The binder covered a largely helical surface of the flagellar secretion chaperone FliS from Desulfuromonadales, where nonpolar side chains lay among scattered acidic ones. Its first helix ran across this surface, while its second reached the region around a short target loop. All structures and binding effects described here were computed, and none was checked by experiment.

Target sequence: MNAFLNQYQNNQVSTASPERILIMLYDGAIRFANRAKESLAAGDMEGKVDGINRTIAIVTELSTTLDHKVGGQIAAELDALYGFMVRELSRANLKNDSKALESVDGLLRHLRETWVQAIEVVQQDRNNGVAGQRRQGESAAAAI

Starting binder: MSSNLTRPERIAKILQMFAILQGLAFLIRWLKEDGEEEEAEELEEEKEEEAEDLKEEMEELKEDEQ

Predicted starting complex, target first:
Amino acid sequence: MNAFLNQYQNNQVSTASPERILIMLYDGAIRFANRAKESLAAGDMEGKVDGINRTIAIVTELSTTLDHKVGGQIAAELDALYGFMVRELSRANLKNDSKALESVDGLLRHLRETWVQAIEVVQQDRNNGVAGQRRQGESAAAAI
Amino acid sequence: MSSNLTRPERIAKILQMFAILQGLAFLIRWLKEDGEEEEAEELEEEKEEEAEDLKEEMEELKEDEQ
């Protein structure tokens, strides 16, 4: 059972769109990474370890659910980014490196925004046709 | 016939479809762990359909680059 999703009611998970579930996982990882940053700054080592471990768990879930067969290079690039995050989180935990936590937080936020923008472009394209939507794909390309 | 999508719009659609696939993978795992095998199997069929659609979109992106 995914421990992060257990904090939600069953109907929230079972009725959420698949892409919303992805955003929820990102939001959880960001929240735990920020809790780890705050705990480290306050000298709360137990809270730091807990926040880092919960972030690692979510990023690992993101990595293990990638479909490499269909996703090809996109899946490979995302998996490399998730691997980098786990290594940075481990380093932050061992060395109390707040810059490593900031790096993971920034990357998670960037990827989250990329997913949100992709979803919004698809919705807006259906409403308005193609007019005026020239630069949103740039953020998605940067995430890969 | 090729789509009217610009390259950035097609990349966004591909990423949105990828997000759907990953979300379905989580839901399938969740349902199997909860013992809801029949519902999980229904989602696996949906995931395969989305995967074929994504494959088509990725092929369209490659054709636009030529």

Each mutant was made from, and compared with, the parent sequence, meaning the best design up to that point. All changes were in the binder.

## Mutant 1

Phe18Asp + Leu27Met sharply decreased predicted affinity. In the first helix, Phe18 had occupied a hydrophobic pocket including target Leu66, Ile74, Leu78 and Trp115, while Leu27 had touched target Val13 and Ile21. The mutant could not be placed reliably. Burying a carboxylate was the likelier problem, although neither change was tested alone.

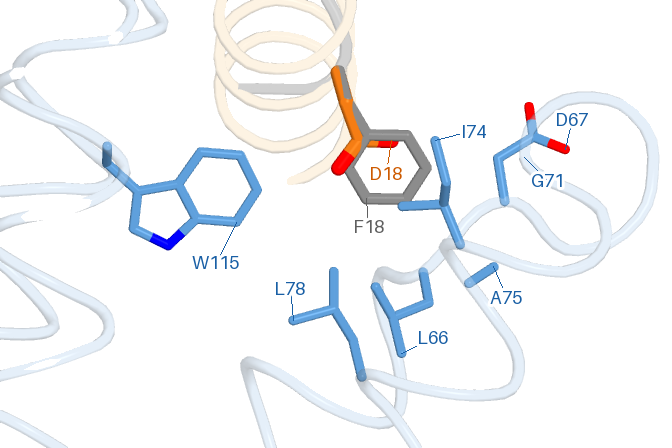
Phe18Asp overlaid on the parent's pose near target Leu66, Ile74 and Trp115, with the old side chain gray, the new one orange and target residues blue. Each close-up shows one of several predicted models, with close polar atoms joined by dashes; the discussion ignores those that don't recur across predictions.

## Mutant 2

Pro8Tyr + Gln16Phe increased predicted affinity and became the parent sequence. Early in the first helix, Tyr8 reached target Val121, where proline had made no lasting contact. Phe16 kept glutamine's contacts with target Ile119 and Val122 and added Glu19. Either ring, or both, may have helped by covering nonpolar surface.

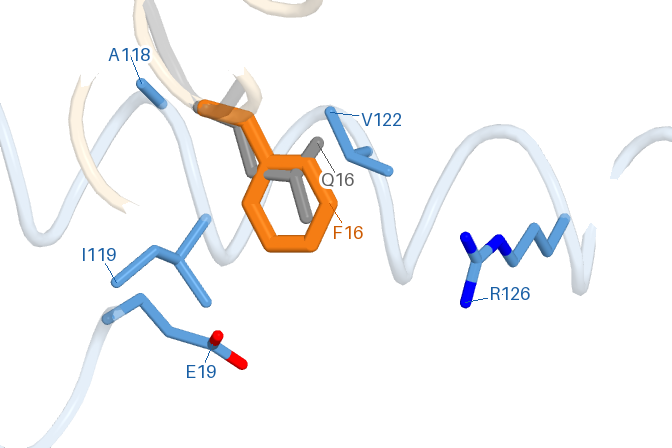
Gln16Phe beside target Glu19, Ile119 and Val122.

## Mutant 3

With Leu15Phe, predicted affinity decreased. Leucine had rested against target Trp115 and Ala118; phenylalanine kept Trp115 but traded Ala118 for Ile74. The smaller, branched side chain apparently fitted this space better than a rigid ring.

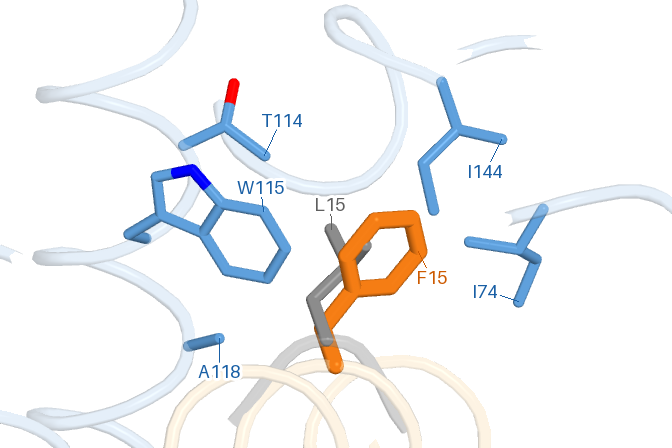
Leu15Phe among target Ile74, Trp115 and Ala118.

## Mutant 4

Gly23Trp + Leu27Tyr caused a large decrease in predicted affinity. Gly23 had only grazed target Pro18 and Ile21, with binder Leu27 one turn away against target Val13 and Ile21. No dependable binding mode emerged, perhaps because this closely approaching face of the helix lacked room for the added bulk.

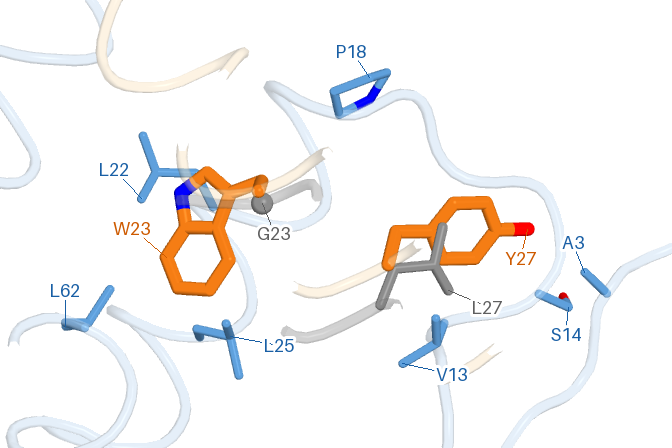
Gly23Trp + Leu27Tyr near target Val13, Pro18 and Leu22.

## Mutant 5

Gln22Leu + Arg29Leu decreased predicted affinity steeply, leaving the binder's position uncertain. Gln22 had hydrogen-bonded to target Thr65 and the backbone of Leu62, and Arg29 had formed a salt bridge with target Glu61. Leucine could supply neither kind of interaction, so either loss might have been responsible.

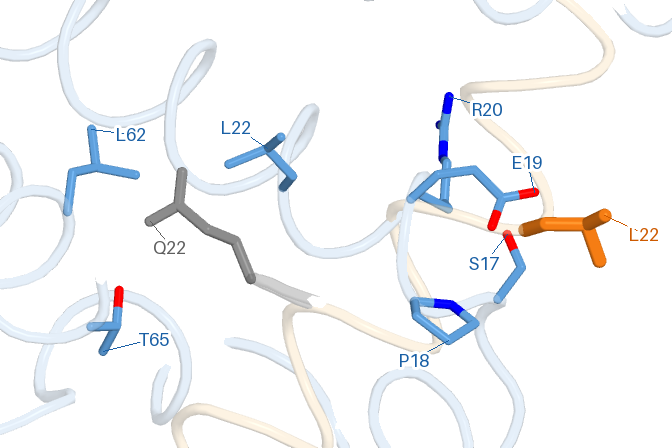
Gln22Leu superimposed on the parent's pose beside target Leu22, Leu62 and Thr65.

## Mutant 6

For Leu15Tyr + Arg29Ser, the decrease in predicted affinity was large, and no reliable complex was obtained. Tyrosine put a bulky, hydroxyl-bearing ring where leucine had met target Trp115 and Ala118, while serine removed the charge paired with target Glu61. Both were plausible costs.

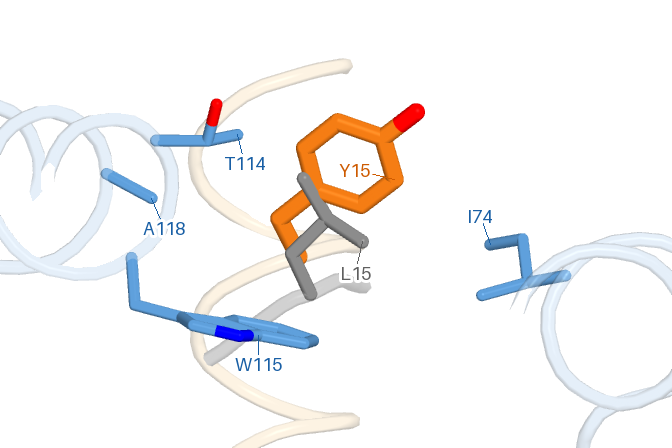
Leu15Tyr next to target Ile74, Trp115 and Ala118.

## Mutant 7

Phe26Trp + Lys47Gly greatly decreased predicted affinity. Phe26 had nestled among target Leu25, Glu61, Leu62 and Thr65, and Lys47, in the second helix, had formed a salt bridge with target Asp67. With no trustworthy model of the complex, crowding by tryptophan, the lost charge and helix destabilization by glycine all remained possible causes.

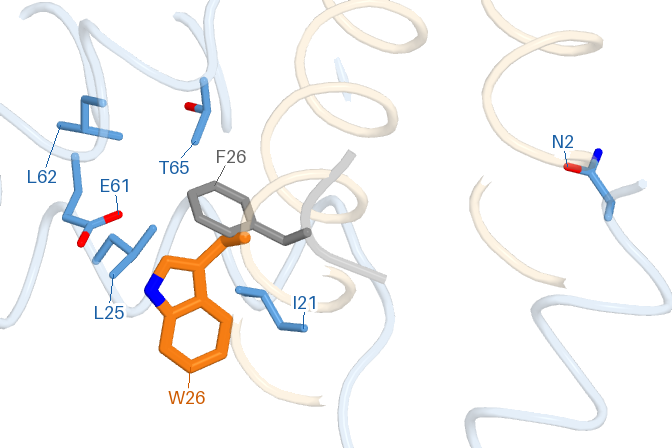
Phe26Trp among target Ile21, Leu25, Glu61 and Thr65.

## Mutant 8

Ile20Val increased predicted affinity and was carried forward. Valine stayed against target Pro18 and also touched Glu19, although binder Leu27 lost contact with target Val13. Trimming one carbon may have let the first helix settle more comfortably.

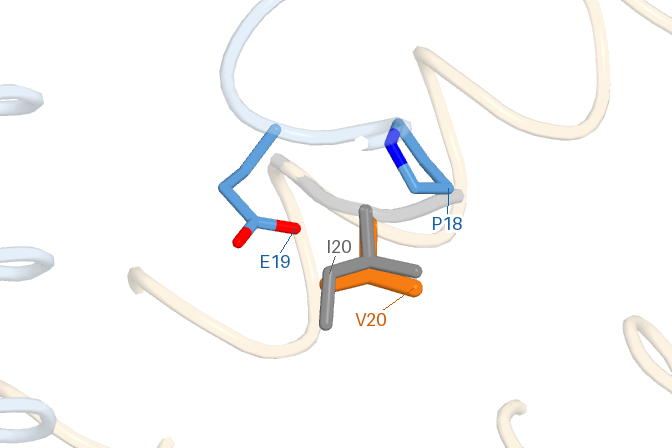
Ile20Val beside target Pro18 and Glu19.

## Mutant 9

Predicted affinity decreased with Met1Glu. Neither residue at the binder's nonhelical N-terminus made a persistent contact with the target, so the contacts did not explain the result.

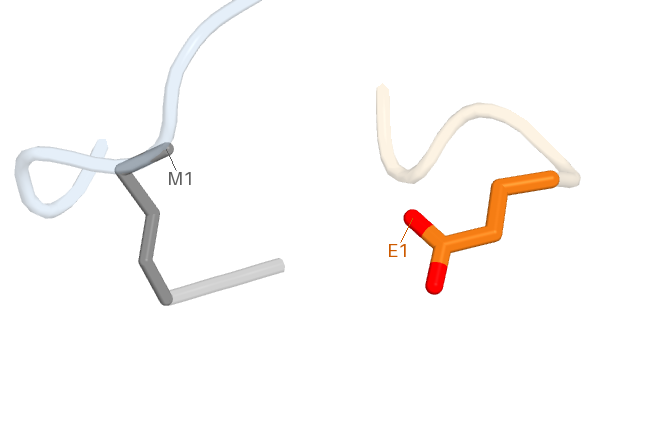
Met1Glu with the parent binder overlaid on the mutant's pose and no target residue near enough to draw.

## Mutant 10

Phe18Arg + Glu33Asp brought a steep decrease in predicted affinity and no credible binding mode. Phe18 had filled the pocket by target Leu78 and Trp115, whereas Glu33 had touched only target Met1. Alongside Phe18Asp, this suggested that the pocket disfavored either charge, though both mutants carried a second change.

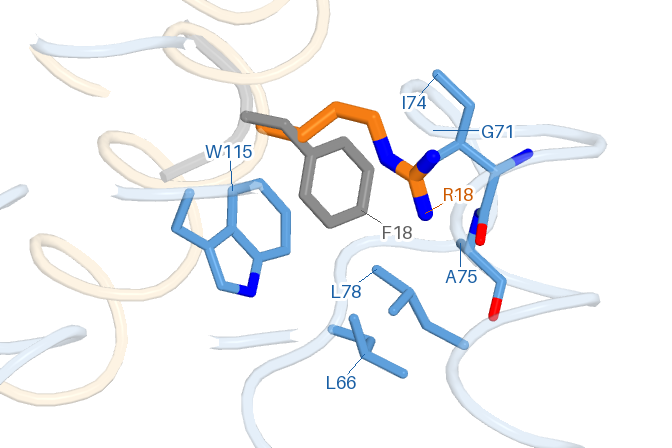
Phe18Arg placed on the parent's pose among target Leu66, Leu78 and Trp115.

## Mutant 11

With Ala12Leu + Gln22Trp, predicted affinity decreased greatly. Ala12 had sat against target Ala118 and Val121, and Gln22 had been hydrogen-bonded to target Leu62 and Thr65. The binder could no longer be positioned with confidence, possibly because the larger side chains crowded these sites or glutamine's bonds were lost.

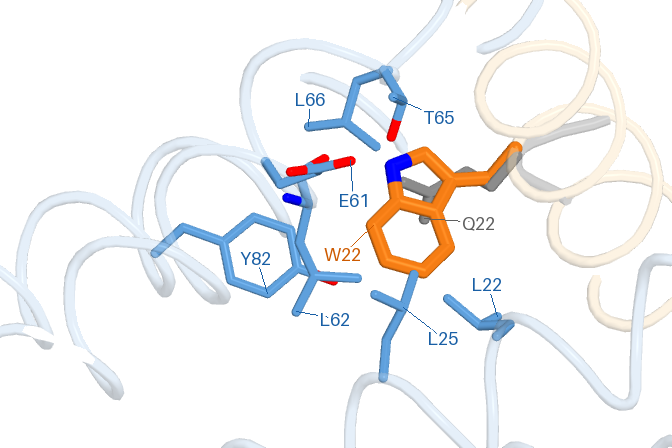
Gln22Trp overlaid on the parent's pose near target Leu22, Leu62 and Thr65.

## Mutant 12

Ile14Gln + Phe16Leu decreased predicted affinity sharply and gave no reliable complex. Ile14 had merely brushed target Ile74, while Phe16 had covered target Glu19, Ile119 and Val122. Leucine may have covered that patch less well, or glutamine may have disturbed the binder's own packing.

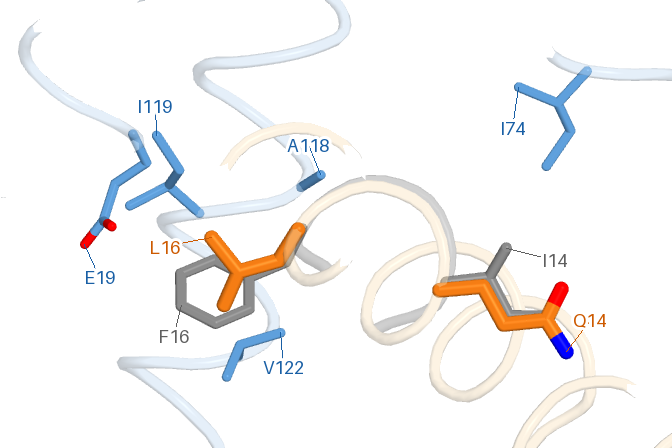
Ile14Gln + Phe16Leu near target Glu19, Ile74, Ile119 and Val122.

## Mutant 13

A large decrease in predicted affinity followed Leu15Glu + Ala19Asn. Both original residues had leaned on target Trp115, and Ala19 also on target Glu19. The new contacts could not be established, but polar groups probably suited this sheltered site poorly, since burial would strip away their water.

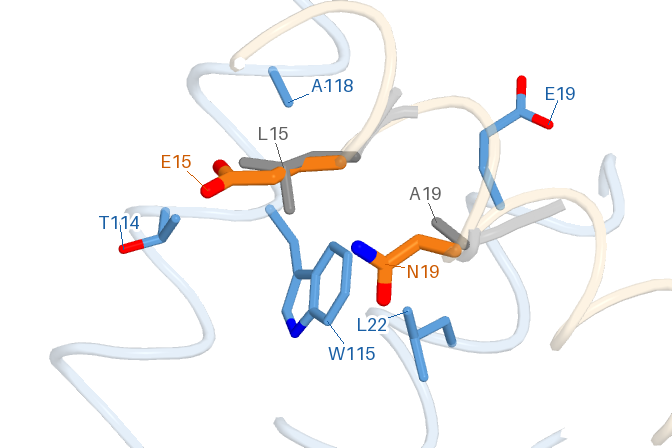
Leu15Glu + Ala19Asn superimposed on the parent's pose by target Glu19, Trp115 and Ala118.

## Mutant 14

Trp30Ser + Asp34Ile decreased predicted affinity. Near the end of the first helix, Trp30 had contacted target Asn2 and Val13, whereas serine only skimmed target Leu5. Ile34 grazed target Gln9, where aspartate had lacked a stable partner. Lost nonpolar surface at position 30 or an exposed isoleucine could have contributed.

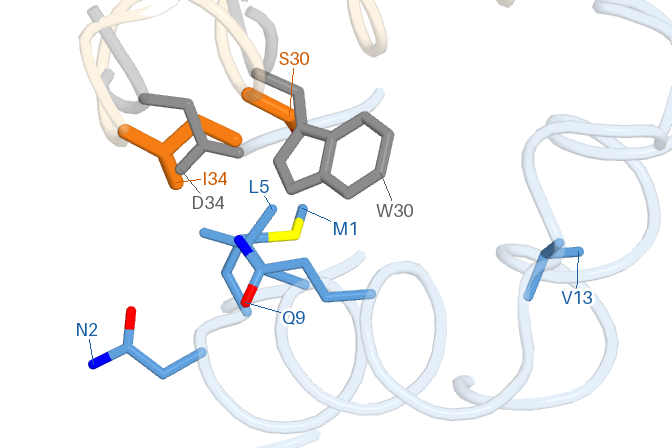
Trp30Ser + Asp34Ile near target Asn2, Leu5, Gln9 and Val13.

## Mutant 15

Phe18Val + Asp34Glu left predicted affinity essentially unchanged, and the parent sequence was retained. Of phenylalanine's pocket contacts, valine kept only target Trp115, and position 34 stayed uninvolved. Binder Lys55 gained contact with target Val70, while binder Lys47 lost its salt bridge. The pocket seemed to tolerate a smaller residue that was still hydrophobic.

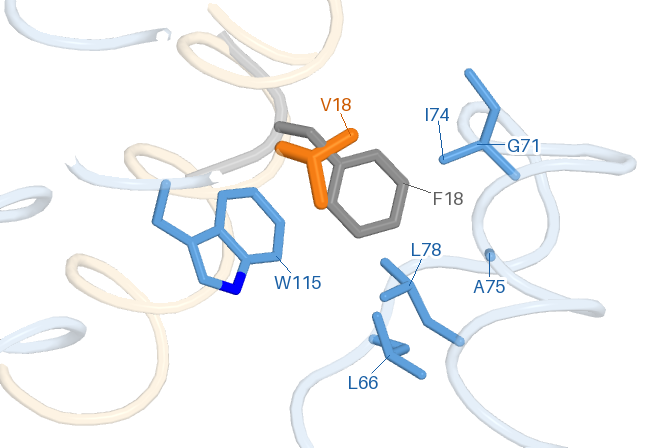
Phe18Val among target Leu66, Ile74, Leu78 and Trp115.

## Mutant 16

With Met17Leu + Trp30Leu, predicted affinity increased, and both changes were kept. Position 17 had no consistent target contact before or after, and Leu30 gave up tryptophan's contacts with target Asn2 and Val13. The contacts therefore did not account for the gain; leucine's preference for helices might have contributed.

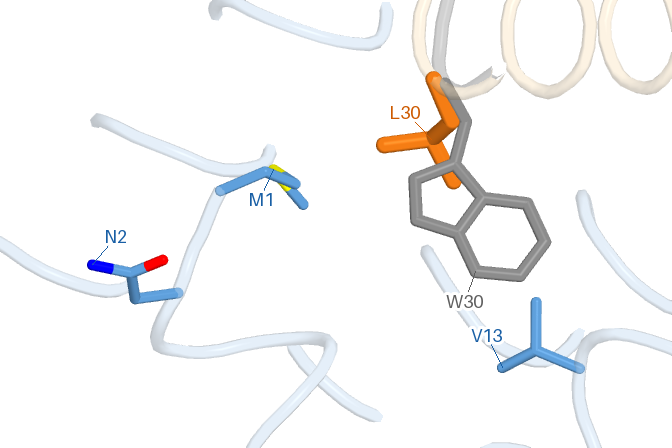
Trp30Leu near target Met1, Asn2 and Val13.

## Mutant 17

Arg10Gln + Lys47Tyr increased predicted affinity and entered the parent sequence. Tyr47 replaced the salt bridge to target Asp67 with a hydrogen bond and packing against the same residue, while position 10 remained off the interface. Binder Ala19 gained target Leu22 and binder Met58 gained target Ile74, although binder Ala51 lost target Val70. Better seating by the target loop was plausible, but neither change was isolated.

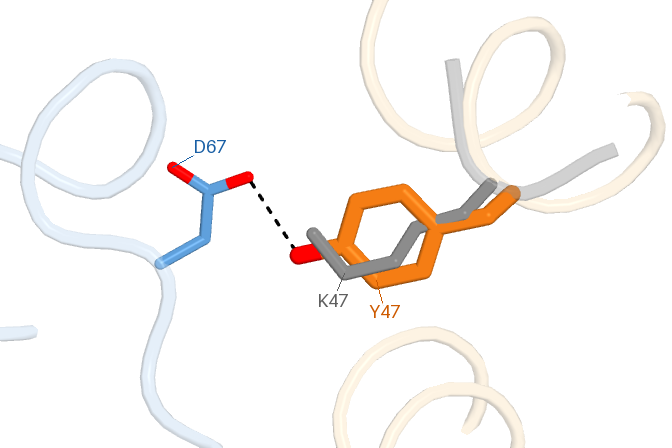
Lys47Tyr beside target Asp67.

## Mutant 18

Phe16Trp made no appreciable difference to predicted affinity and was not adopted. Tryptophan retained phenylalanine's contacts, hydrogen-bonded to target Glu19 and reached target Arg126. Binder Tyr47 meanwhile lost its packing against target Asp67, which may have offset those additions.

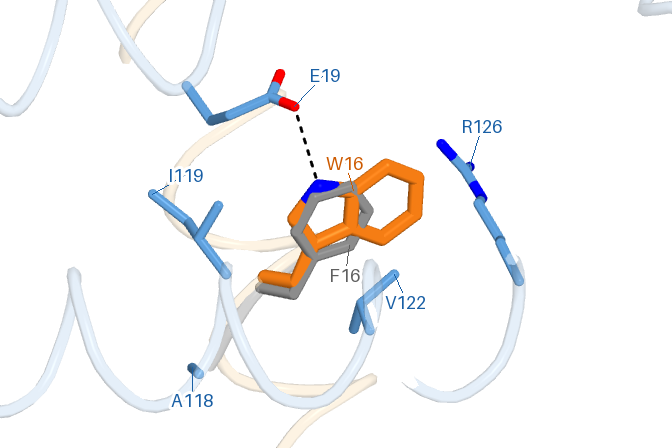
Phe16Trp beside target Glu19, Ile119, Val122 and Arg126.

## What the predictions favored

The best design was mutant 17, with far higher predicted affinity than the start and a confidently modeled interface. It carried Pro8Tyr + Arg10Gln + Gln16Phe + Met17Leu + Ile20Val + Trp30Leu + Lys47Tyr.

Final binder: MSSNLTRYEQIAKILFLFAVLQGLAFLIRLLKEDGEEEEAEELEEEYEEEAEDLKEEMEELKEDEQ

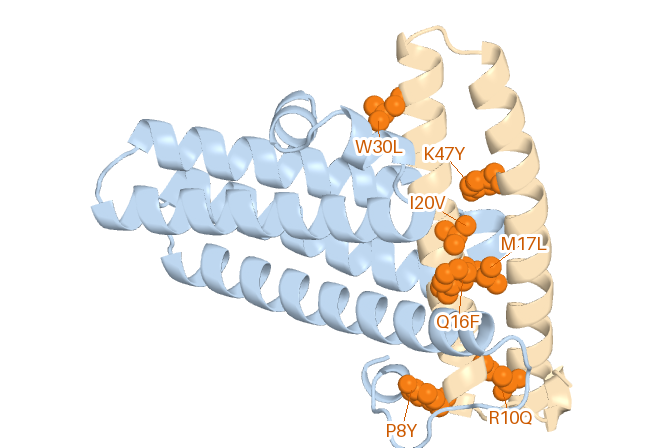
The final complex, with the target pale blue, the binder pale orange and side chains that differ from the start as orange spheres.

The predictions favored a closely fitted, mostly hydrophobic first helix. Around target Trp115, that meant leucine at binder position 15, a nonpolar residue at 18 (phenylalanine or valine) and alanine at 19. Aromatic residues at 8 and 16, flanking Ala12, suited the target patch from Ala118 to Val122, and valine was preferred to isoleucine at 20. Binder Phe26 and Leu27 covered target Ile21, and Leu30 touched target Leu5 in the final model.

The favored polar contacts joined binder Gln22 to target Leu62 and Thr65, Arg29 to target Glu61, and Tyr47 to target Asp67.

Single changes argued against phenylalanine at 15 and glutamate at 1. Paired changes argued, less conclusively, against charge at 15 or 18, added polarity at 14 or 19, extra bulk at 12, 22, 23, 26 or 27, and removal of the polar contacts at 22, 29 or 47.